Designing a minibinder for a STAS-like domain-containing protein

The target is a STAS-like domain-containing protein from Pseudomonadota: MKTISIANNFTKYPGGRYRKHGKGSGEEFRDVWLIPALQNNEQLTIELDGTAGYSSSFLEEAFGGLVRKGFKKDLVHRLIKFKANGPFRAYETMIWNYVDASPTETLRQS

The starting binder has 82 residues: SEFDPAAEARALGRLPPAVLARIVEHSIEVVMREATLEEKRAYLRILRGDLRQLEARVRDPAKKRMARRLIRRVSRHLRALQ

The two are predicted to dock like this:
């Protein structure tokens, strides 16, 4: 089990959706931190406190993007946990809404 | 594809007013303490734009009043950075 702080290990100023829009993007966080943990079947606790905040685009790309990349929703729920205090708990709720609402990737050859 | 002010306004509009206020106050605190001058200006201008979109779209008078209050606070900080 591993705990990461977005503020301390990634950025205090999370950006927008994609790398091409600047540093600290949801795409970057997903690809560098989340996908490797899921691929290794590692449980990951994500500390949300300490940043300036999160855009909806950041959260949707980082976490909804896991489902679009083919990770099952129940796997994401099992392996990803959050730490958040006070008003930042609203971000945890938003994240799970994005994961649960994300369309499961449908393979044309399936 | 990139930052979308209307989408951010809708997300902010779902928050209870007290939660919105605490998040915005926290954002200002972090940015003012640690960001460079240019990062402060850029972040606060975006935040103010999001709050202006929220104020324009929300119908609830309490949320509208809260948005206006937060816009004034962000604007005060931006003026101090001139």
């Amino acid at each position: 089990m591993k705990t990461i702080s977005i503020a301390n290990n990634f950025t205090k100023y999370p950006g927008g959706r994609y790398r091409k829009h600047g540093k600290g993007s949801g795409e970057e966080f997903r690809d560098v931190w989340l996908i490797p943990a899921l691929q290794n079947n590692e449980q990951l606790t994500i500390e949300l406190d300490g940043t300036a905040g999160y855009s909806s685009s950041f959260l949707e790309e980082a976490f909804g993007g896991l489902v679009r990349k083919g990770f099952k929703k129940d796997l994401v729920h099992r392996l990803i946990k959050f730490k958040a205090n006070g008003p930042f708990r609203a971000y945890e709720t938003m994240i799970w809404n994005y994961v649960d609402a994300s369309p499961t990737e449908t393979l044309r050859q399936s | 594809s990139e930052f979308d002010p209307a989408a951010e306004a809708r997300a902010l509009g779902r928050l209870p007013p007290a939660v919105l206020a605490r998040i915005v106050e926290h954002s200002i605190e972090v940015v003012m303490r640690e960001a460079t001058l240019e990062e402060k200006r850029a972040y606060l201008r975006i935040l103010r734009g999001d709050l202006r979109q929220l104020e324009a779209r929300v119908r609830d008078p309490a949320k509208k009043r809260m948005a206006r209050r937060l816009i004034r606070r962000v604007s005060r900080h931006l003026r101090a950075l001139q």

The site on the target combines loops, including Y13 to Y18 and T51 to S55, with helical residues such as S56, P87, F88, A90 and Y91. It offers nonpolar surfaces for packing and exposed backbone for hydrogen bonds, and the starting binder meets it mostly through helix 2. Every structure and binding outcome here is computed rather than measured. We compare each mutant with the baseline, the best design so far, and all substitutions are in the binder.

Problem: Is the V30I mutant predicted to bind the target more strongly?

Solution: No, it is predicted to bind more weakly. V30, in helix 2, rests against target T51 and A52, while the isoleucine mutant has no reliable placement on the target. There may be too little room for an extra carbon, and valine stays.

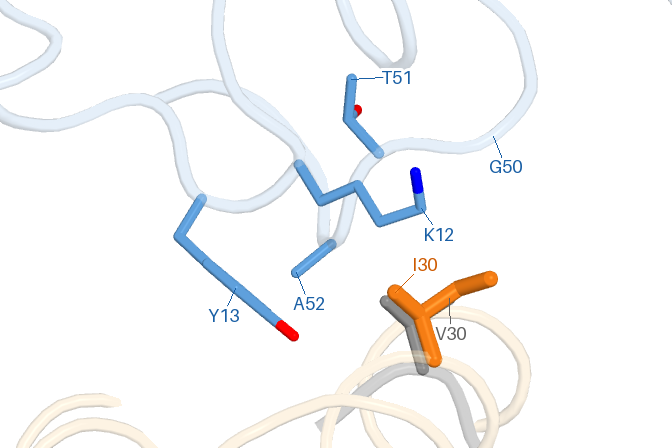
V30I beside target Y13, T51 and A52, with the old side chain gray, the new one orange and target residues blue. Dashes in these pictures mark polar contacts in a single prediction; only those that persist from model to model count as bonds in the text.

Problem: Does S27T affect how the binder is expected to bind?

Solution: It doesn't appear to. In helix 2, S27 hydrogen-bonds to the backbone of target A52. Threonine preserves the hydroxyl and the bond, and adds packing against A52 without a clear predicted gain. The baseline keeps serine.

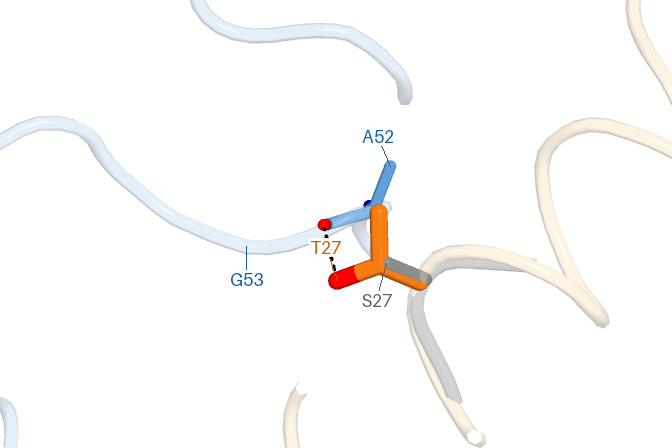
S27T with target A52 and G53.

Problem: How does L15Y change predicted binding?

Solution: It erodes it. L15 lies in the loop before helix 2 and touches target A90. With tyrosine, no convincing complex emerges, perhaps because a large ring with a polar tip suits this nonpolar spot poorly. Leucine remains.

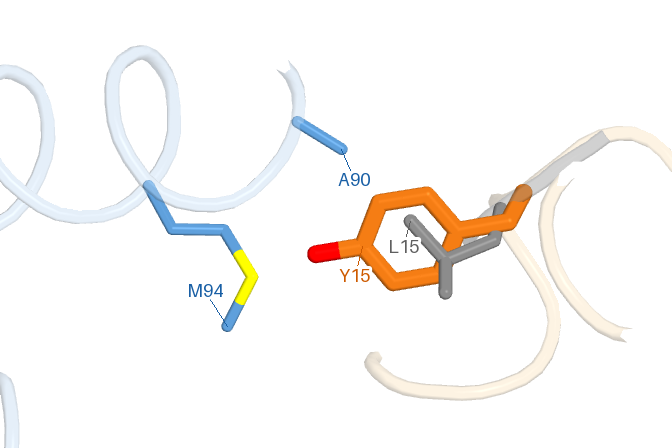
L15Y laid onto the earlier design's pose, near target A90 and M94.

Problem: Is it true that S27N would leave binding unaffected?

Solution: No, binding is predicted to drop, so we keep serine. The binder's position becomes uncertain, and with it the bond to target A52. Since threonine is tolerated, the position seems to prefer a short hydroxyl side chain to a longer amide.

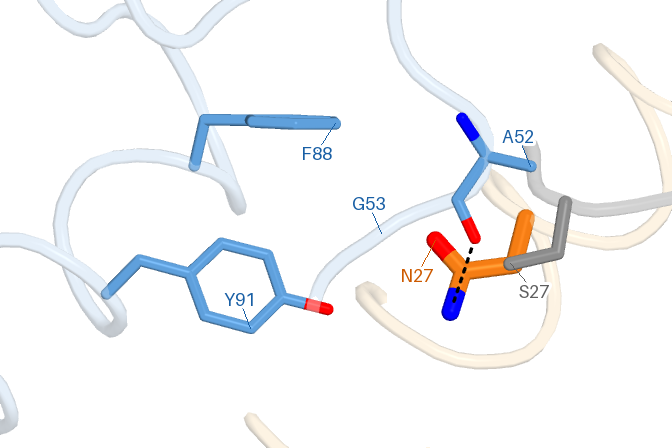
S27N among target A52, G53, F88 and Y91.

Problem: Should we expect the A35L mutant to bind more strongly?

Solution: No, its computed binding is weaker. A35, in the loop after helix 2, nestles against target Y13 and hydrogen-bonds to it through the binder's backbone. Leucine gives no dependable bound arrangement, possibly because it disturbs that close approach. Alanine stays.

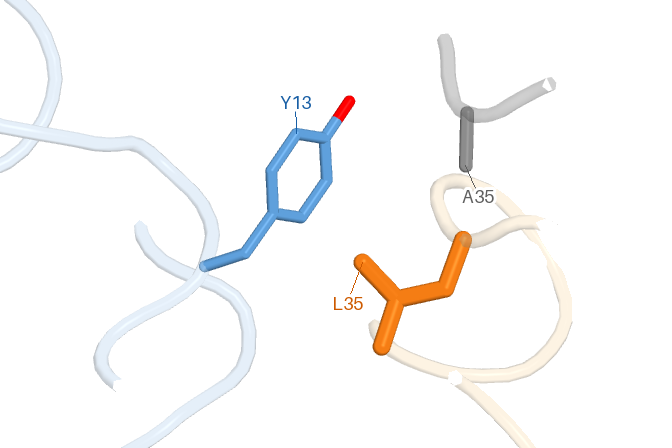
A35L next to target Y13.

Problem: Does E8T make a difference to modelled binding?

Solution: It seems to: predicted binding weakens. From helix 1, E8 lies against target S56 and hydrogen-bonds to it and to the S57 backbone. Threonine, shorter and uncharged, may not span that gap, though the mutant's placement is too doubtful to tell. We retain glutamate.

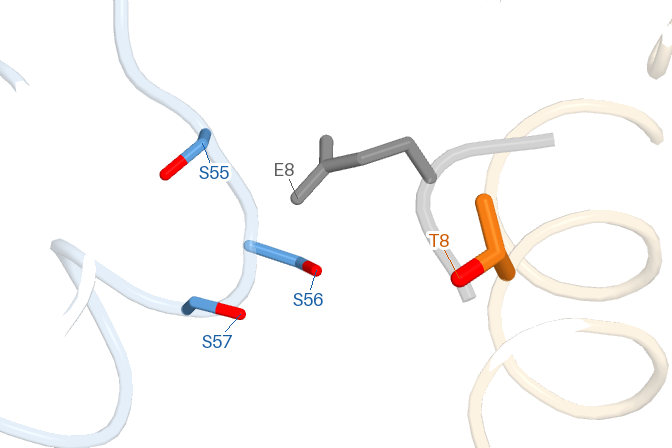
E8T superimposed on the earlier design's pose, with target S55, S56 and S57.

Problem: What does A35M do to binding?

Solution: It lowers predicted binding and is set aside. Alanine's fit against target Y13 gives way to an unsettled complex. Methionine is more flexible than leucine, so flexibility apparently does not make a larger side chain acceptable here.

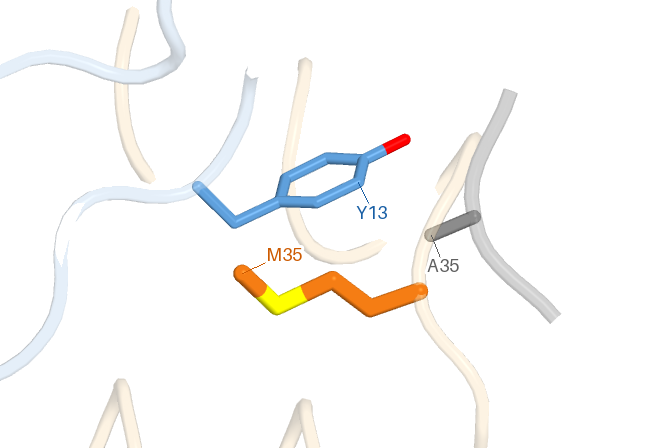
A35M alongside target Y13.

Problem: Would E34M leave binding as it is?

Solution: No, binding is expected to fall. E34, at the end of helix 2, leans on target K12, whereas the methionine mutant cannot be placed with confidence. A negative charge near that lysine may help, and glutamate is kept.

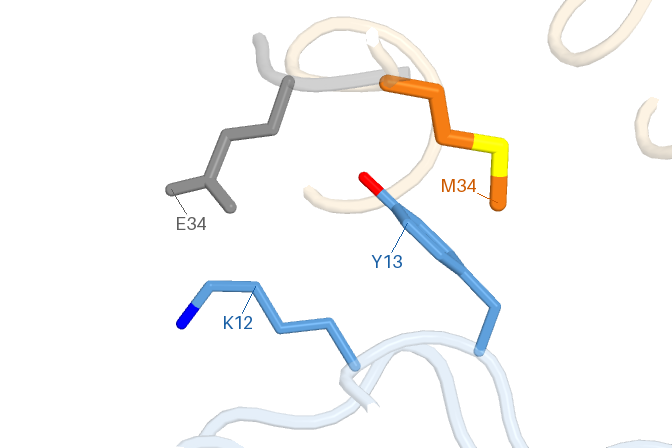
E34M overlaid on the earlier design's pose, by target K12 and Y13.

Problem: Is I23R predicted to strengthen binding?

Solution: No, predicted binding is far weaker. I23, in helix 2, sits against the rings of target P87 and Y91, and arginine leaves no credible docking. Burying a charge in that nonpolar patch is probably costly. Isoleucine stays.

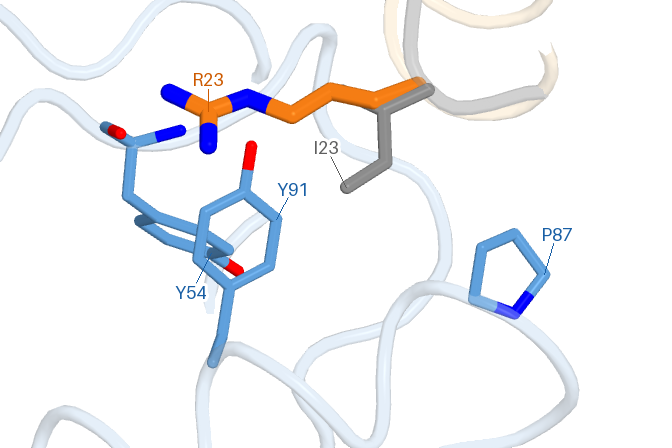
I23R laid onto the earlier design's pose, with target Y54, P87 and Y91.

Problem: Does I23F affect binding?

Solution: It seems to: modelled binding weakens, and the baseline stands. Isoleucine's packing against target P87 and Y91 is again replaced by an uncertain arrangement. Phenylalanine is hydrophobic too, which suggests that shape also matters.

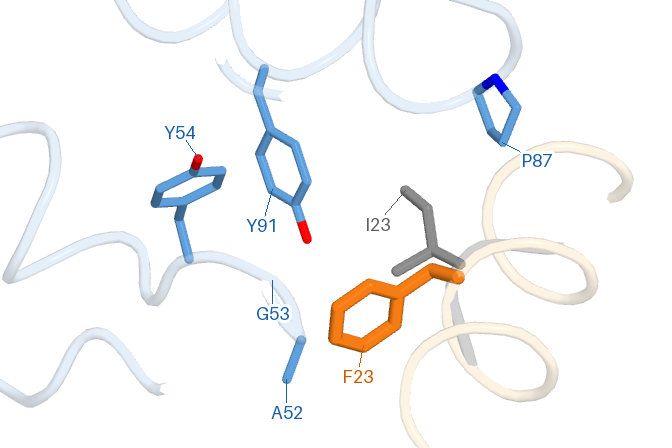
I23F amid target A52, Y54, P87 and Y91.

Problem: How do R22A and K64R together change binding?

Solution: They boost predicted binding, and both enter the baseline. Position 22, in helix 2, touches target P87 as either arginine or alanine. Position 64, in helix 4, has no lasting target contact before or after. These contacts do not explain the gain, and we cannot credit either substitution alone.

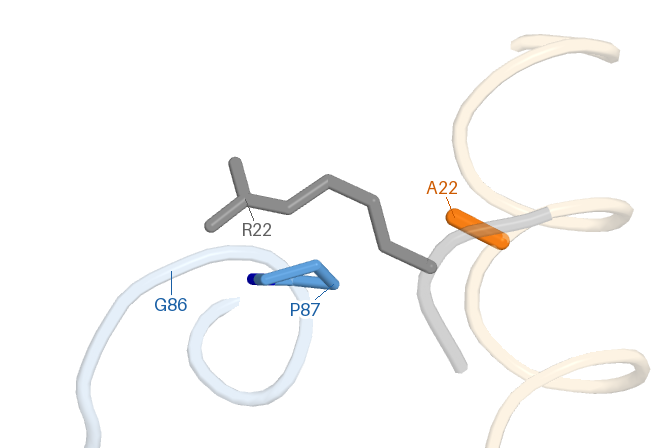
R22A with target G86 and P87.

Problem: On this baseline, would S27N leave binding unaffected?

Solution: No, computed binding drops sharply. Serine still bonds to the backbone of target A52, and asparagine again yields no trustworthy complex. The apparent preference for a small hydroxyl side chain holds in both backgrounds, so serine remains.

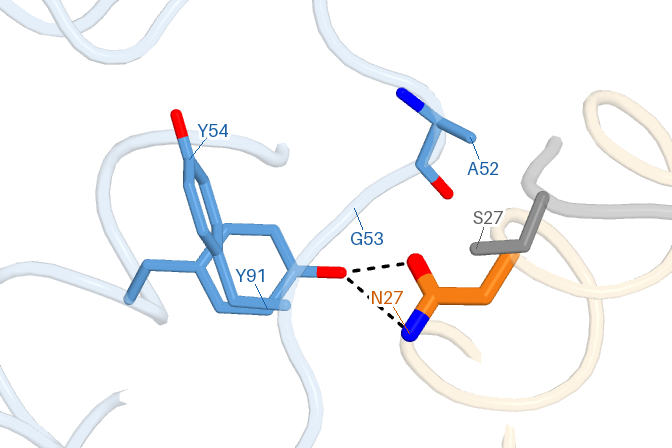
S27N near target A52, G53, Y54 and Y91.

Problem: Is the V19T mutant predicted to bind more strongly?

Solution: Yes, it is, and it becomes the baseline. By now V19, early in helix 2, only grazes target A90, and threonine does the same. A hydroxyl replaces a methyl with little change in shape, and the contacts offer no reason for the improvement.

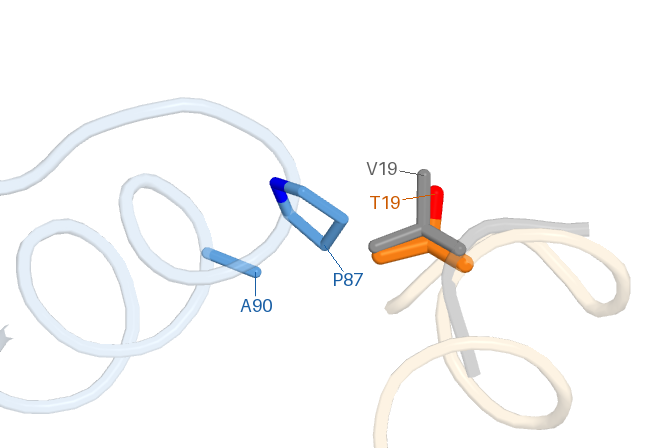
V19T beside target P87 and A90.

Problem: Does F3P alter how the binder binds?

Solution: It seems to: predicted binding improves, and we carry proline forward. In the opening loop, F3 touches target R17, while P3 touches both R17 and R68. Meanwhile, binder E8 loses its contacts with target S56 and S57 and comes near the like-charged target E60. Proline's rigidity and added contact may outweigh those apparent costs.

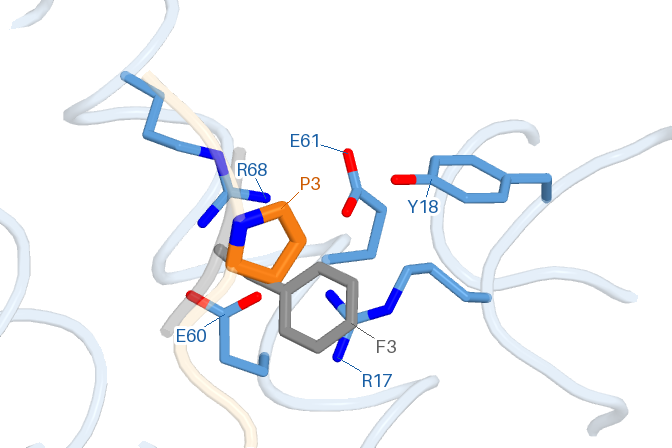
F3P with target R17, Y18, E60, E61 and R68.

Problem: What does I23M do to predicted binding?

Solution: It erodes it, so isoleucine stays. Methionine keeps target Y91 but trades P87 for A90. Binder L15 loses target A90, and binder D50 loses a hydrogen bond to target S56. Binder E8 regains target S56 and S57 but gives up its backbone bond to Y98. Taken with arginine and phenylalanine, this suggests that compact, branched isoleucine helps seat the wider interface.

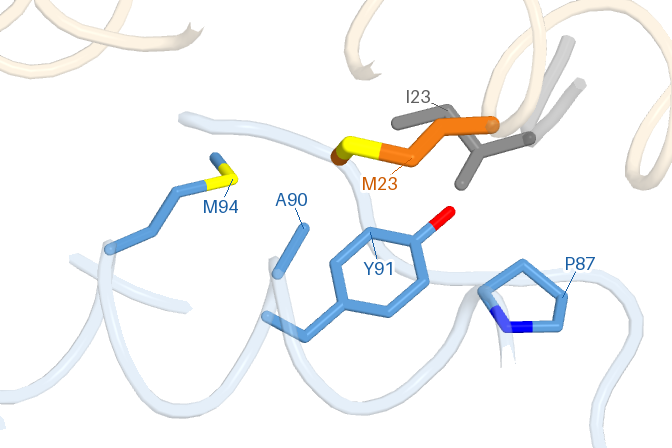
I23M among target P87, A90, Y91 and M94.

Problem: Is it true that A35S would leave binding unchanged?

Solution: No, binding is predicted to fall steeply, and alanine is retained. Serine exchanges packing against target Y13 for a hydrogen bond to it, and binder E8 loses its packing against target E60. The new bond may not repay the cost of stripping water from a hydroxyl. Recalling leucine and methionine, we can infer that position 35 should be both small and nonpolar.

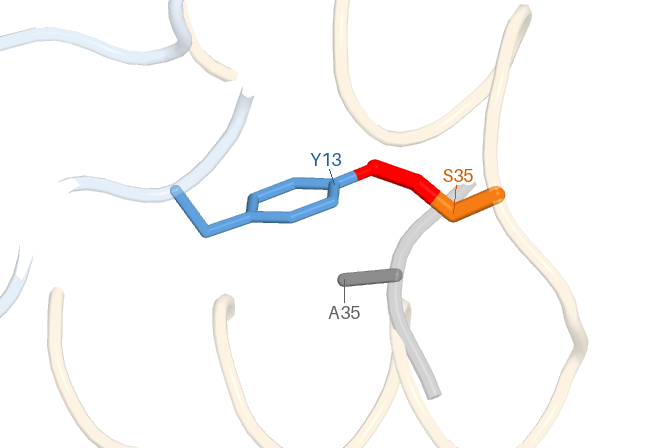
A35S beside target Y13.

Problem: Is the I46L mutant expected to bind more strongly?

Solution: Yes, its modelled binding is stronger, and leucine joins the baseline. In helix 3, I46 touches only target G15, whereas L46 reaches G15, G16 and S55, although binder Y43 loses contact with target Y13. Glycines leave backbone exposed, and branching farther out along the side chain probably covers it better.

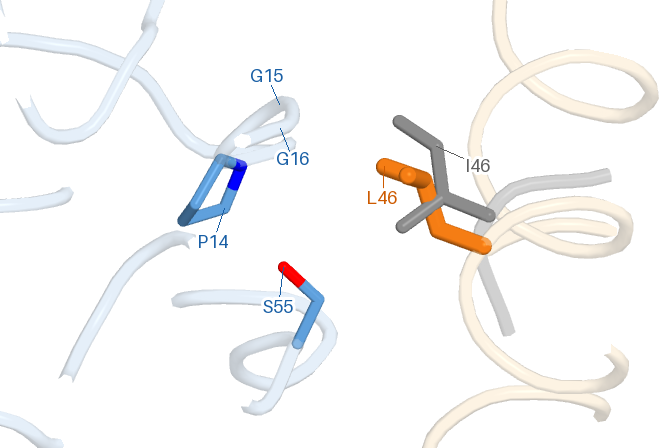
I46L with target P14, G15, G16 and S55.

Problem: Does E39Q affect predicted binding?

Solution: It doesn't appear to. Glutamate and glutamine both lie against target Y13 from helix 3, so their shared shape probably matters more than charge. The baseline keeps glutamate.

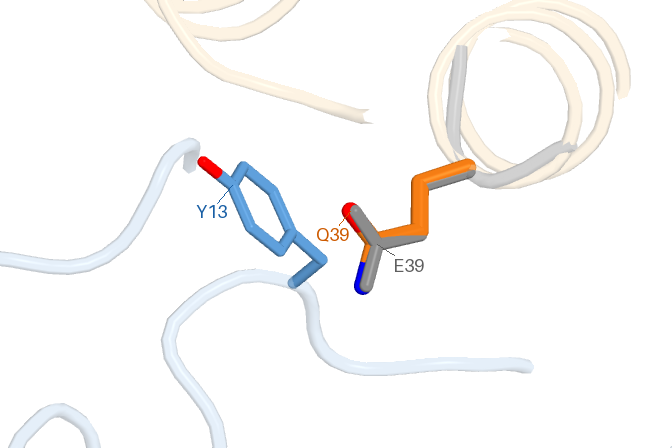
E39Q next to target Y13.

The best design overall carries F3P, V19T, R22A, I46L and K64R. Its interface is modelled with confidence, and it is predicted to bind far better than the starting binder.

Its sequence is: SEPDPAAEARALGRLPPATLAAIVEHSIEVVMREATLEEKRAYLRLLRGDLRQLEARVRDPAKRRMARRLIRRVSRHLRALQ

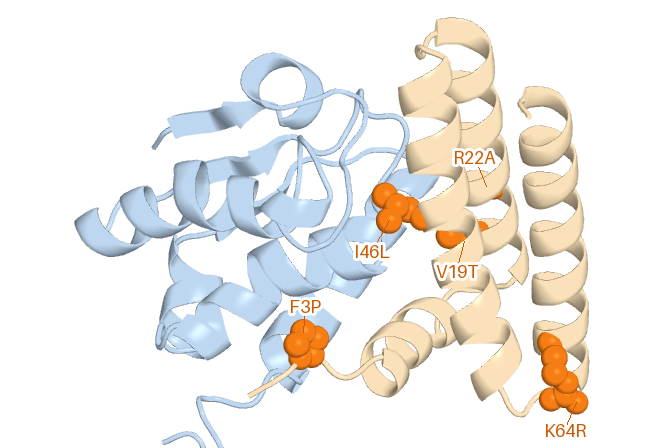
The whole final complex, with the target pale blue, the binder pale orange and side chains that differ from the start as orange spheres.

What, then, does this target want from a binder? Along helix 2, the predictions favor closely fitted side chains: isoleucine at 23 against target P87 and Y91, serine or threonine at 27 for the A52 backbone, and valine at 30 against A52. They also favor leucine at 15 by target A90 and M94, alanine at 35 against Y13, leucine at 46 over G15, G16 and S55, and proline at 3 by R17. Threonine at 19 and the pairing of alanine at 22 with arginine at 64 are favored for less evident reasons.

Glutamate is preferred to the one alternative tried at each of positions 8 and 34, and in the final model binder E8 forms a salt bridge with target R17. Binder H26, Y43 and D50 add hydrogen bonds to the target backbone from T51 to S56, though no mutant tests them. The predictions argue against extra bulk at 15, 30 or 35, an amide at 27, a hydroxyl at 35, and a charged, aromatic or long flexible side chain at 23.